The target was Coenzyme Q-binding protein COQ10 START domain-containing protein.

Target sequence: MKIYTLHKKQKLPITVKQAWDFLSDPKNLKTITPDYMGFHILSGADRPMFAGQIIQYIVTPVLGIKTKWVTEITHVIDNHYFVDEQRFGPYALWHHKHFIKEIDGGIEMEDIIDYKVPFGFLGQLVHPILIRPKLEEIFNYRTKKLEALFGTY

Starting minibinder sequence: MSIAEKIIEEAEDFENKSVEEVVKVFKELGVTKDNVEEVKEELKEYVEKGNNKALILVLGLEYLSKQ

Co-folded model of the target and the binder:
């Protein structure tokens, strides 16, 4: 069983409240997701974030193939922390922790994604070629977009 | 059953198989260079109908068919 981790940190020159209000609203995910992902919320985004929230959406991550995700928000600490977990989707495991921490002159956001690709060694074979590079590309886009929206720290 | 359906059924055991063993299963189920694109399209339909893990089967065939 191979569990991969993607770990990203980013500083932004904004308040905790600004960061939380933006990041905790699923409708803002489209803004920081590359257009080719075809991000489209089907349901569950019409309420403020809460533990137990179910969000359904469509993404097209690779090869033009539409995939439906069902995400549960499992933990919420307002202005600090939330976790989204896949309930249905292409991964065998997807667990994404989001942290926001006040620092001098702004905030530091931290993303920790623990994930598993299904089907054993077949999944491990395609991971470094077709999966990890796409995840890195998505987070590079997110980093640049957040700096464009909020400035550089 | 179609080749795609057979692959999905056999994929339950892929956690325990090497890549070489998985390639052998694909060949035994009838995947060839001539039909692999059709098999990928059939698997893609399963993904779009909600068998999301089949995405990895599509990606696996995509990579392996180009070797």
């Amino acid at each position: 069983m191979k569990i991969y981790t993607l770990h990203k940190k980013q500083k932004l020159p904004i308040t905790v409240k600004q960061a939380w209000d933006f990041l905790s609203d699923p409708k803002n995910l489209k803004t920081i997701t590359p257009d080719y992902m075809g991000f489209h919320i089907l349901s569950g985004a019409d309420r403020p974030m809460f533990a137990g929230q179910i969000i359904q959406y469509i993404v097209t991550p690779v090869l033009g193939i539409k995939t439906k995700w069902v995400t549960e928000i499992t933990h919420v600490i307002d202005n600090h922390y939330f976790v989204d977990e896949q309930r249905f989707g292409p991964y065998a495991l997807w667990h994404h922790k989001h942290f926001i921490k006040e620092i001098d002159g702004g905030i530091e956001m931290e993303d920790i994604i623990d994930y598993k690709v299904p089907f054993g060694f077949l999944g491990q074979l395609v991971h470094p070629i077709l999966i990890r590079p796409k995840l890195e590309e998505i987070f590079n886009y997110r980093t640049k977009k957040l700096e464009a929206l909020f400035g550089t720290y | 059953m179609s080749i795609a359906e057979k692959i999905i059924e056999e994929a339950e055991d892929f956690e325990n198989k090497s890549v070489e063993e998985v390639v052998k299963v694909f060949k035994e189920l009838g995947v060839t260079k001539d039909n692999v694109e059709e098999v990928k399209e059939e698997l893609k339909e399963y993904v779009e109908k909600g068998n999301n893990k089949a995405l990895i089967l599509v990606l696996g065939l995509e990579y392996l068919s180009k070797q």

All structures and effects on binding described here were computed predictions, not measurements.

The first step combined A11V and I56L, and predicted affinity was much lower. In the starting binder, Ala11 lay against the target's Phe119, while Ile56 in helix 4 met target loop residues Val117, Pro118 and Phe119. The mutant could not be placed reliably on the target, so neither mutation could be singled out. The starting design remained the running best.

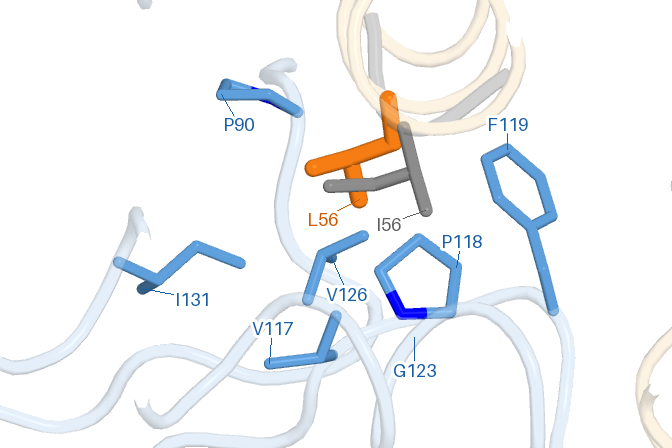
I56L near target Val117, Pro118 and Phe119, with the old side chain gray, the new one orange and target residues blue. These views use one predicted model apiece and draw its polar contacts as dashes; the description keeps to bonds found in a majority of the models.

Together, K53I and L55V were predicted to be strongly deleterious. Binder Lys53 had rested on target Pro118 and Phe119, and Leu55 on target Val62, Ile65 and Pro90. No dependable complex emerged, but both replacements branch at the beta carbon, which may have destabilized helix 4.

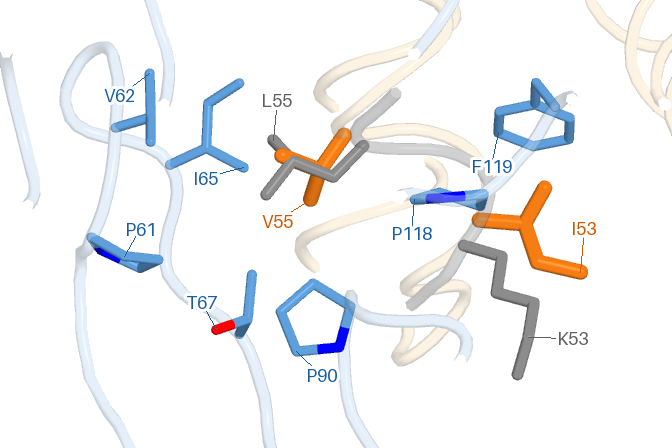
K53I and L55V with target Val62, Ile65, Pro90, Pro118 and Phe119.

F14Y with E62L was expected to reduce affinity. One mutation added a hydroxyl to a ring lying against target Phe119 and Leu122; the other removed a charge beside target Leu63. Burying a hydroxyl can be costly, although the new arrangement was too uncertain to confirm that explanation.

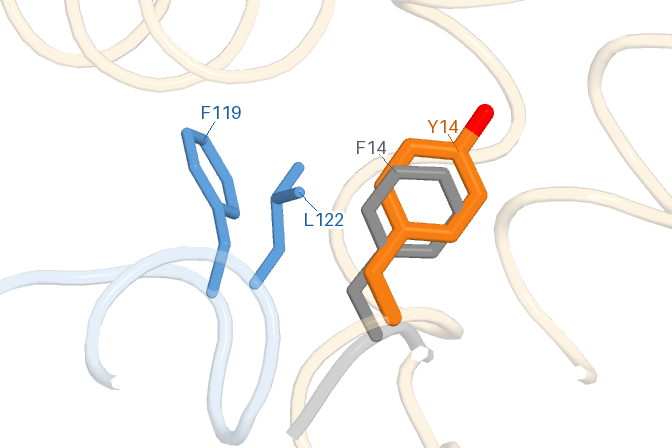
F14Y beside target Phe119 and Leu122.

L59I alone was predicted to be roughly neutral and was not retained. Isoleucine kept contact with target Val62, Val126 and Leu130 but gave up Leu63 and Ile131, while binder Phe14 and Val22 lost target Leu122. The interface apparently tolerated this thinner packing.

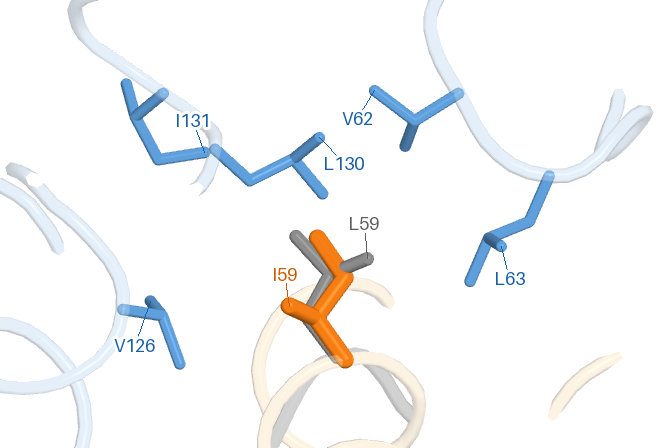
L59I among target Val62, Leu63, Val126, Leu130 and Ile131.

With K53L, predicted affinity was lower. Leucine touched target Pro118 and Phe119, as lysine had. Elsewhere, binder Asn52 gained target Phe88 and binder Phe14 lost target Leu122. Since the preceding neutral step shared that loss, the contacts did not clearly explain the decline.

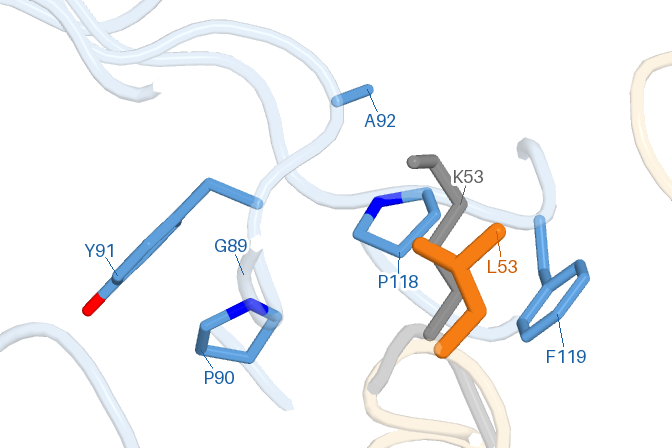
K53L near target Pro118 and Phe119.

The variant carrying K53R and I56M was expected to be a weaker binder. Arg53 kept target Phe119 but exchanged Pro118 for Ala92. Met56 preserved isoleucine's contacts and also reached target Gly123, Val126 and Ile131. Broader contact was therefore no guarantee of improvement; the altered packing at 53 or the cost of ordering a flexible methionine may have outweighed it.

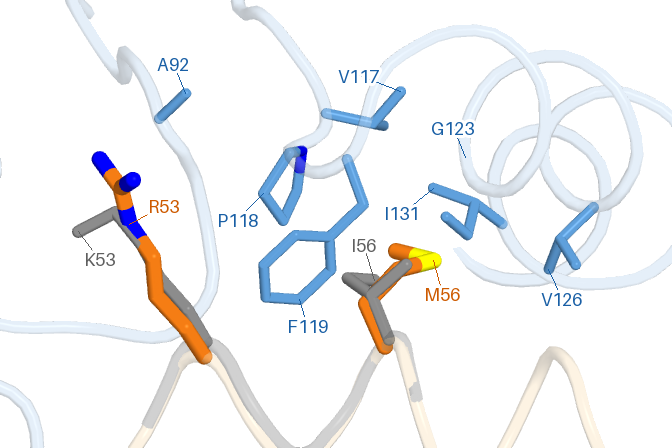
K53R and I56M with target Ala92, Pro118, Phe119, Val126 and Ile131.

Pairing A11G with E48K was expected to reduce affinity sharply. Glycine removed the methyl group that had touched target Phe119, and lysine reversed a negative charge next to target Lys66. A looser helix 1 and charge repulsion were both plausible causes, but there was no trustworthy bound structure to distinguish them.

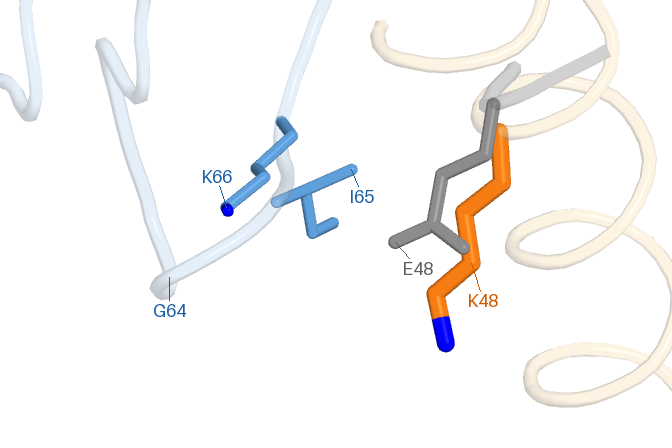
E48K beside target Gly64, Ile65 and Lys66.

Next came I56P and G60N, for which predicted affinity was far lower. Binder Ile56 had covered target Val117 through Phe119, whereas Gly60 only grazed target Leu122 and Val126. The mutant's binding mode was unresolved. Proline, lacking a backbone hydrogen-bond donor, may have disrupted helix 4, and asparagine may have fitted poorly against nonpolar neighbors.

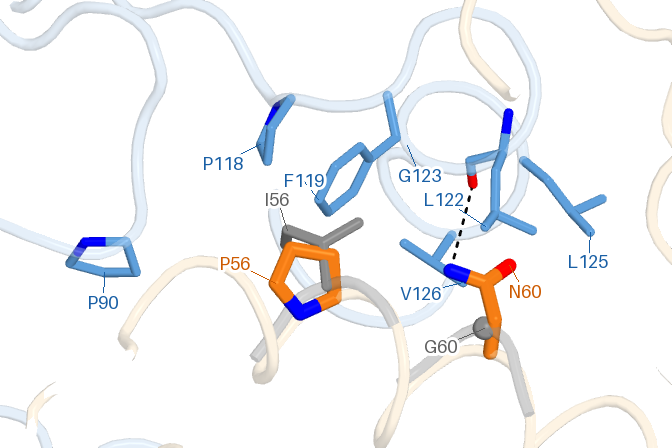
I56P and G60N with target Pro118, Phe119, Leu122 and Val126.

A11W plus L57M was predicted to be highly deleterious. Both original binder residues had touched target Phe119. Tryptophan may have been too bulky for alanine's place, though without a reliable complex its effect could not be separated from methionine's.

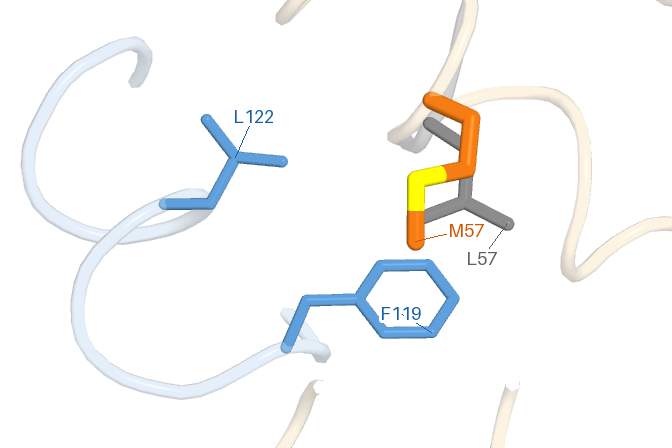
L57M near target Phe119 and Leu122.

Introducing E15Q and L64H gave what was expected to be a weaker binder. Binder Glu15 had formed a salt bridge with target Lys116 and a hydrogen bond to the backbone of target Gly120, while Leu64 had met target Leu125. The new contacts were uncertain, but losing either the charge pair or the nonpolar packing could have contributed.

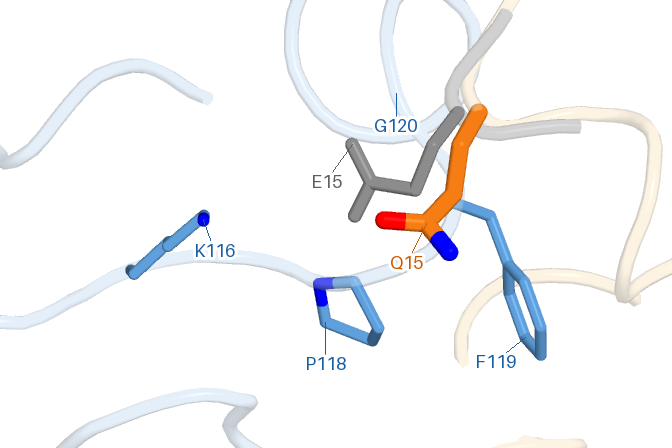
E15Q with target Lys116 and Gly120.

The single mutation I56F was expected to enhance affinity, and this variant replaced the starting design as the running best. Phenylalanine retained target Val117, Pro118 and Phe119 and added Pro90, Tyr91, Val126 and Ile131, although binder Leu55 lost target Val62. The rigid ring probably filled a hydrophobic hollow between two target loops and a helix. Methionine had also reached that helix, but not target Pro90 or Tyr91.

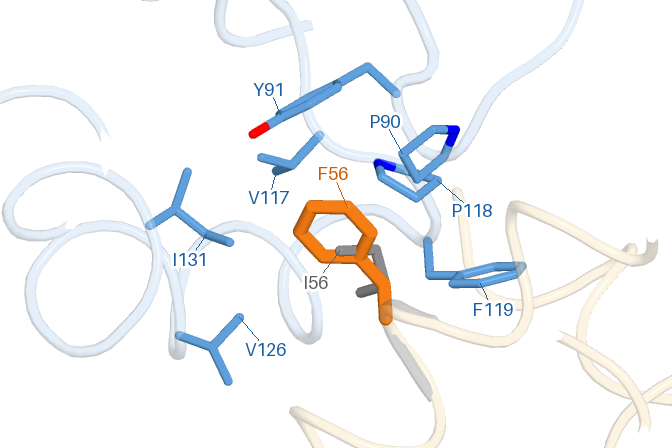
I56F among target Pro90, Tyr91, Val117, Pro118, Phe119, Val126 and Ile131.

On this background, K44F and E48V made predicted affinity much lower. In helix 3, binder Lys44 had leaned on target Ile65 and Glu48 on target Lys66. The variant found no well-defined position on the target. Replacing two charged, helix-compatible residues with hydrophobic ones may have disturbed the helix or removed a useful attraction to target Lys66.

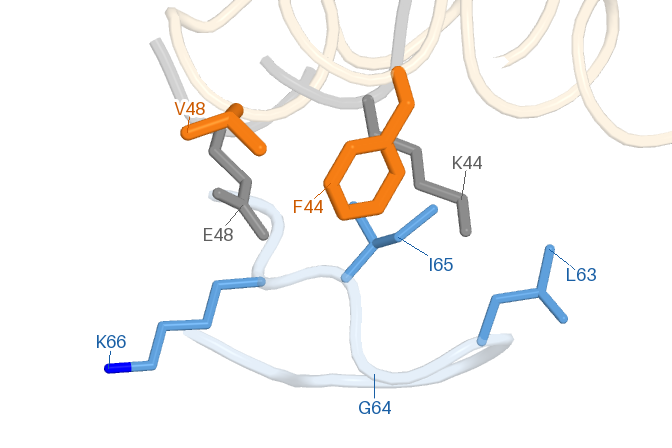
K44F and E48V beside target Ile65 and Lys66.

By itself, F14W was predicted to be deleterious. Tryptophan contacted target Phe119 and Leu122 just as phenylalanine had, but neighboring binder Glu15 lost its hydrogen bond to target Gly120. The larger ring may have shifted the binder's loop in this background.

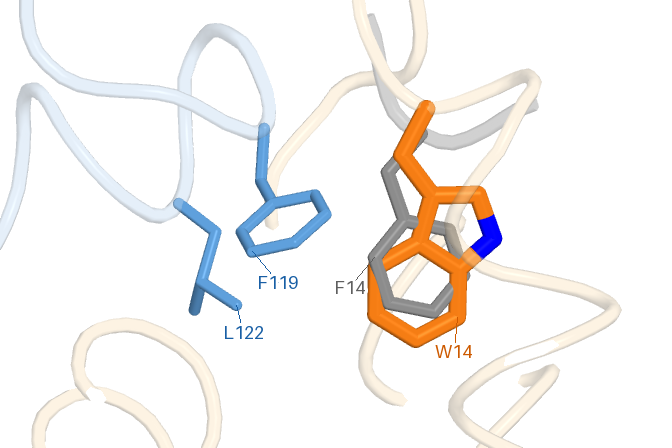
F14W against target Phe119 and Leu122.

When F14W was combined with N52S, predicted affinity was higher, and both mutations entered the running best. Trp14 here touched target Leu122 but not Phe119. Like asparagine, Ser52 hydrogen-bonded to the backbone of target Lys68 and lay against Gly89 and Pro90. Comparison with F14W alone pointed to N52S as the helpful change, at least alongside Trp14. Its unchanged partners did not reveal why, though a shorter side chain may have fitted more comfortably.

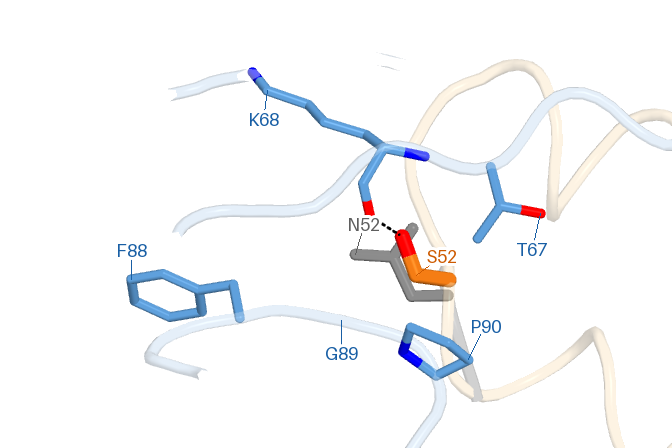
N52S near target Lys68, Gly89 and Pro90.

A11S and Y63I were jointly predicted to be beneficial and were also carried forward. Ser11 remained against target Phe119. Ile63 kept tyrosine's contacts with target Leu125, Val126 and Ile129 and added Leu130, while binder Leu64 regained target Leu125. An aliphatic side chain may have meshed better with this nonpolar helix face, but neither mutation was tested alone.

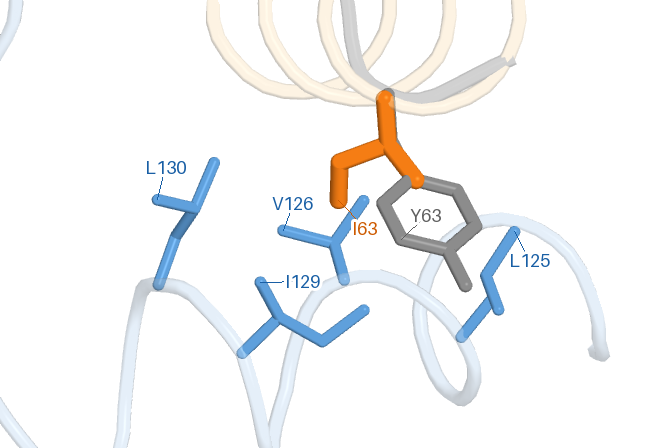
Y63I against target Leu125, Val126, Ile129 and Leu130.

The step introducing L59F and L64F was expected to yield a much weaker binder. Phe59 kept target Val62, Val126 and Leu130 but traded Leu63 for Ile131. Phe64 lost target Leu125 and found no lasting partner. Binder Ile63 also lost Leu125, and Glu15 lost target Met1, although Ser52 gained target Phe88. The two rings may have been too bulky to preserve the packing between helices.

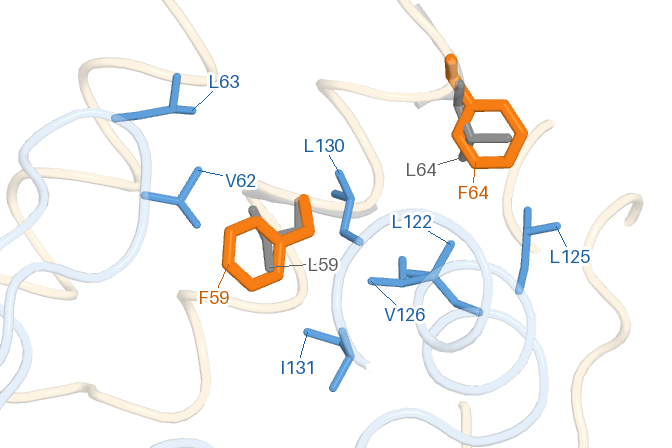
L59F and L64F with target Val62, Leu63, Leu125, Val126, Leu130 and Ile131.

The best design overall carried A11S, F14W, N52S, I56F and Y63I, and its predicted affinity was far higher than that of the start.

Final sequence: MSIAEKIIEESEDWENKSVEEVVKVFKELGVTKDNVEEVKEELKEYVEKGNSKALFLVLGLEILSKQ

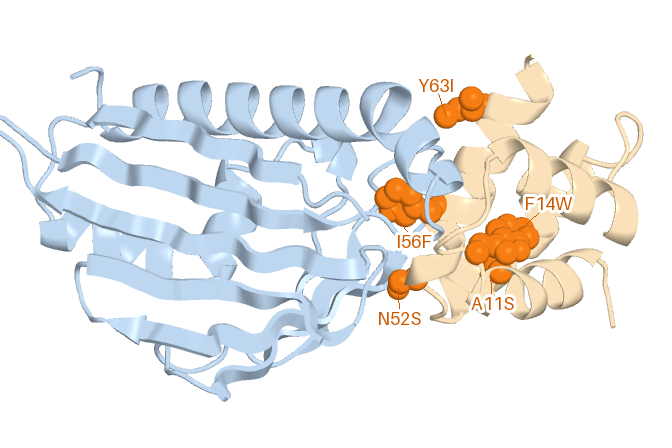
The final complex, with the target pale blue, the binder pale orange and side chains differing from the start shown as orange spheres.

For this target, the predictions favored a largely hydrophobic interface carried by binder helix 4. The clearest preference was for phenylalanine at 56, spanning the target's Pro90 and Phe119 loops and the adjacent helix. Aliphatic residues at 55, 59, 63 and 64 covered the patches around target Ile65 and Leu125 to Leu130, while a small hydrogen-bonding residue at 52 met the backbone of target Lys68. Around target Phe119 and Leu122, the favored binder had a small residue at 11, an aromatic one at 14, lysine at 53 and leucine at 57. It also kept Glu15 and Glu48 beside target Lys116 and Lys66, respectively.

The predictions disfavored leucine at binder position 53, and tryptophan at 14 without Ser52. With less certainty, because these mutations came in pairs, they also argued against helix-breaking substitutions, bulk at 11, phenylalanines at 59 and 64, and removing the charges at 15, 44 and 48.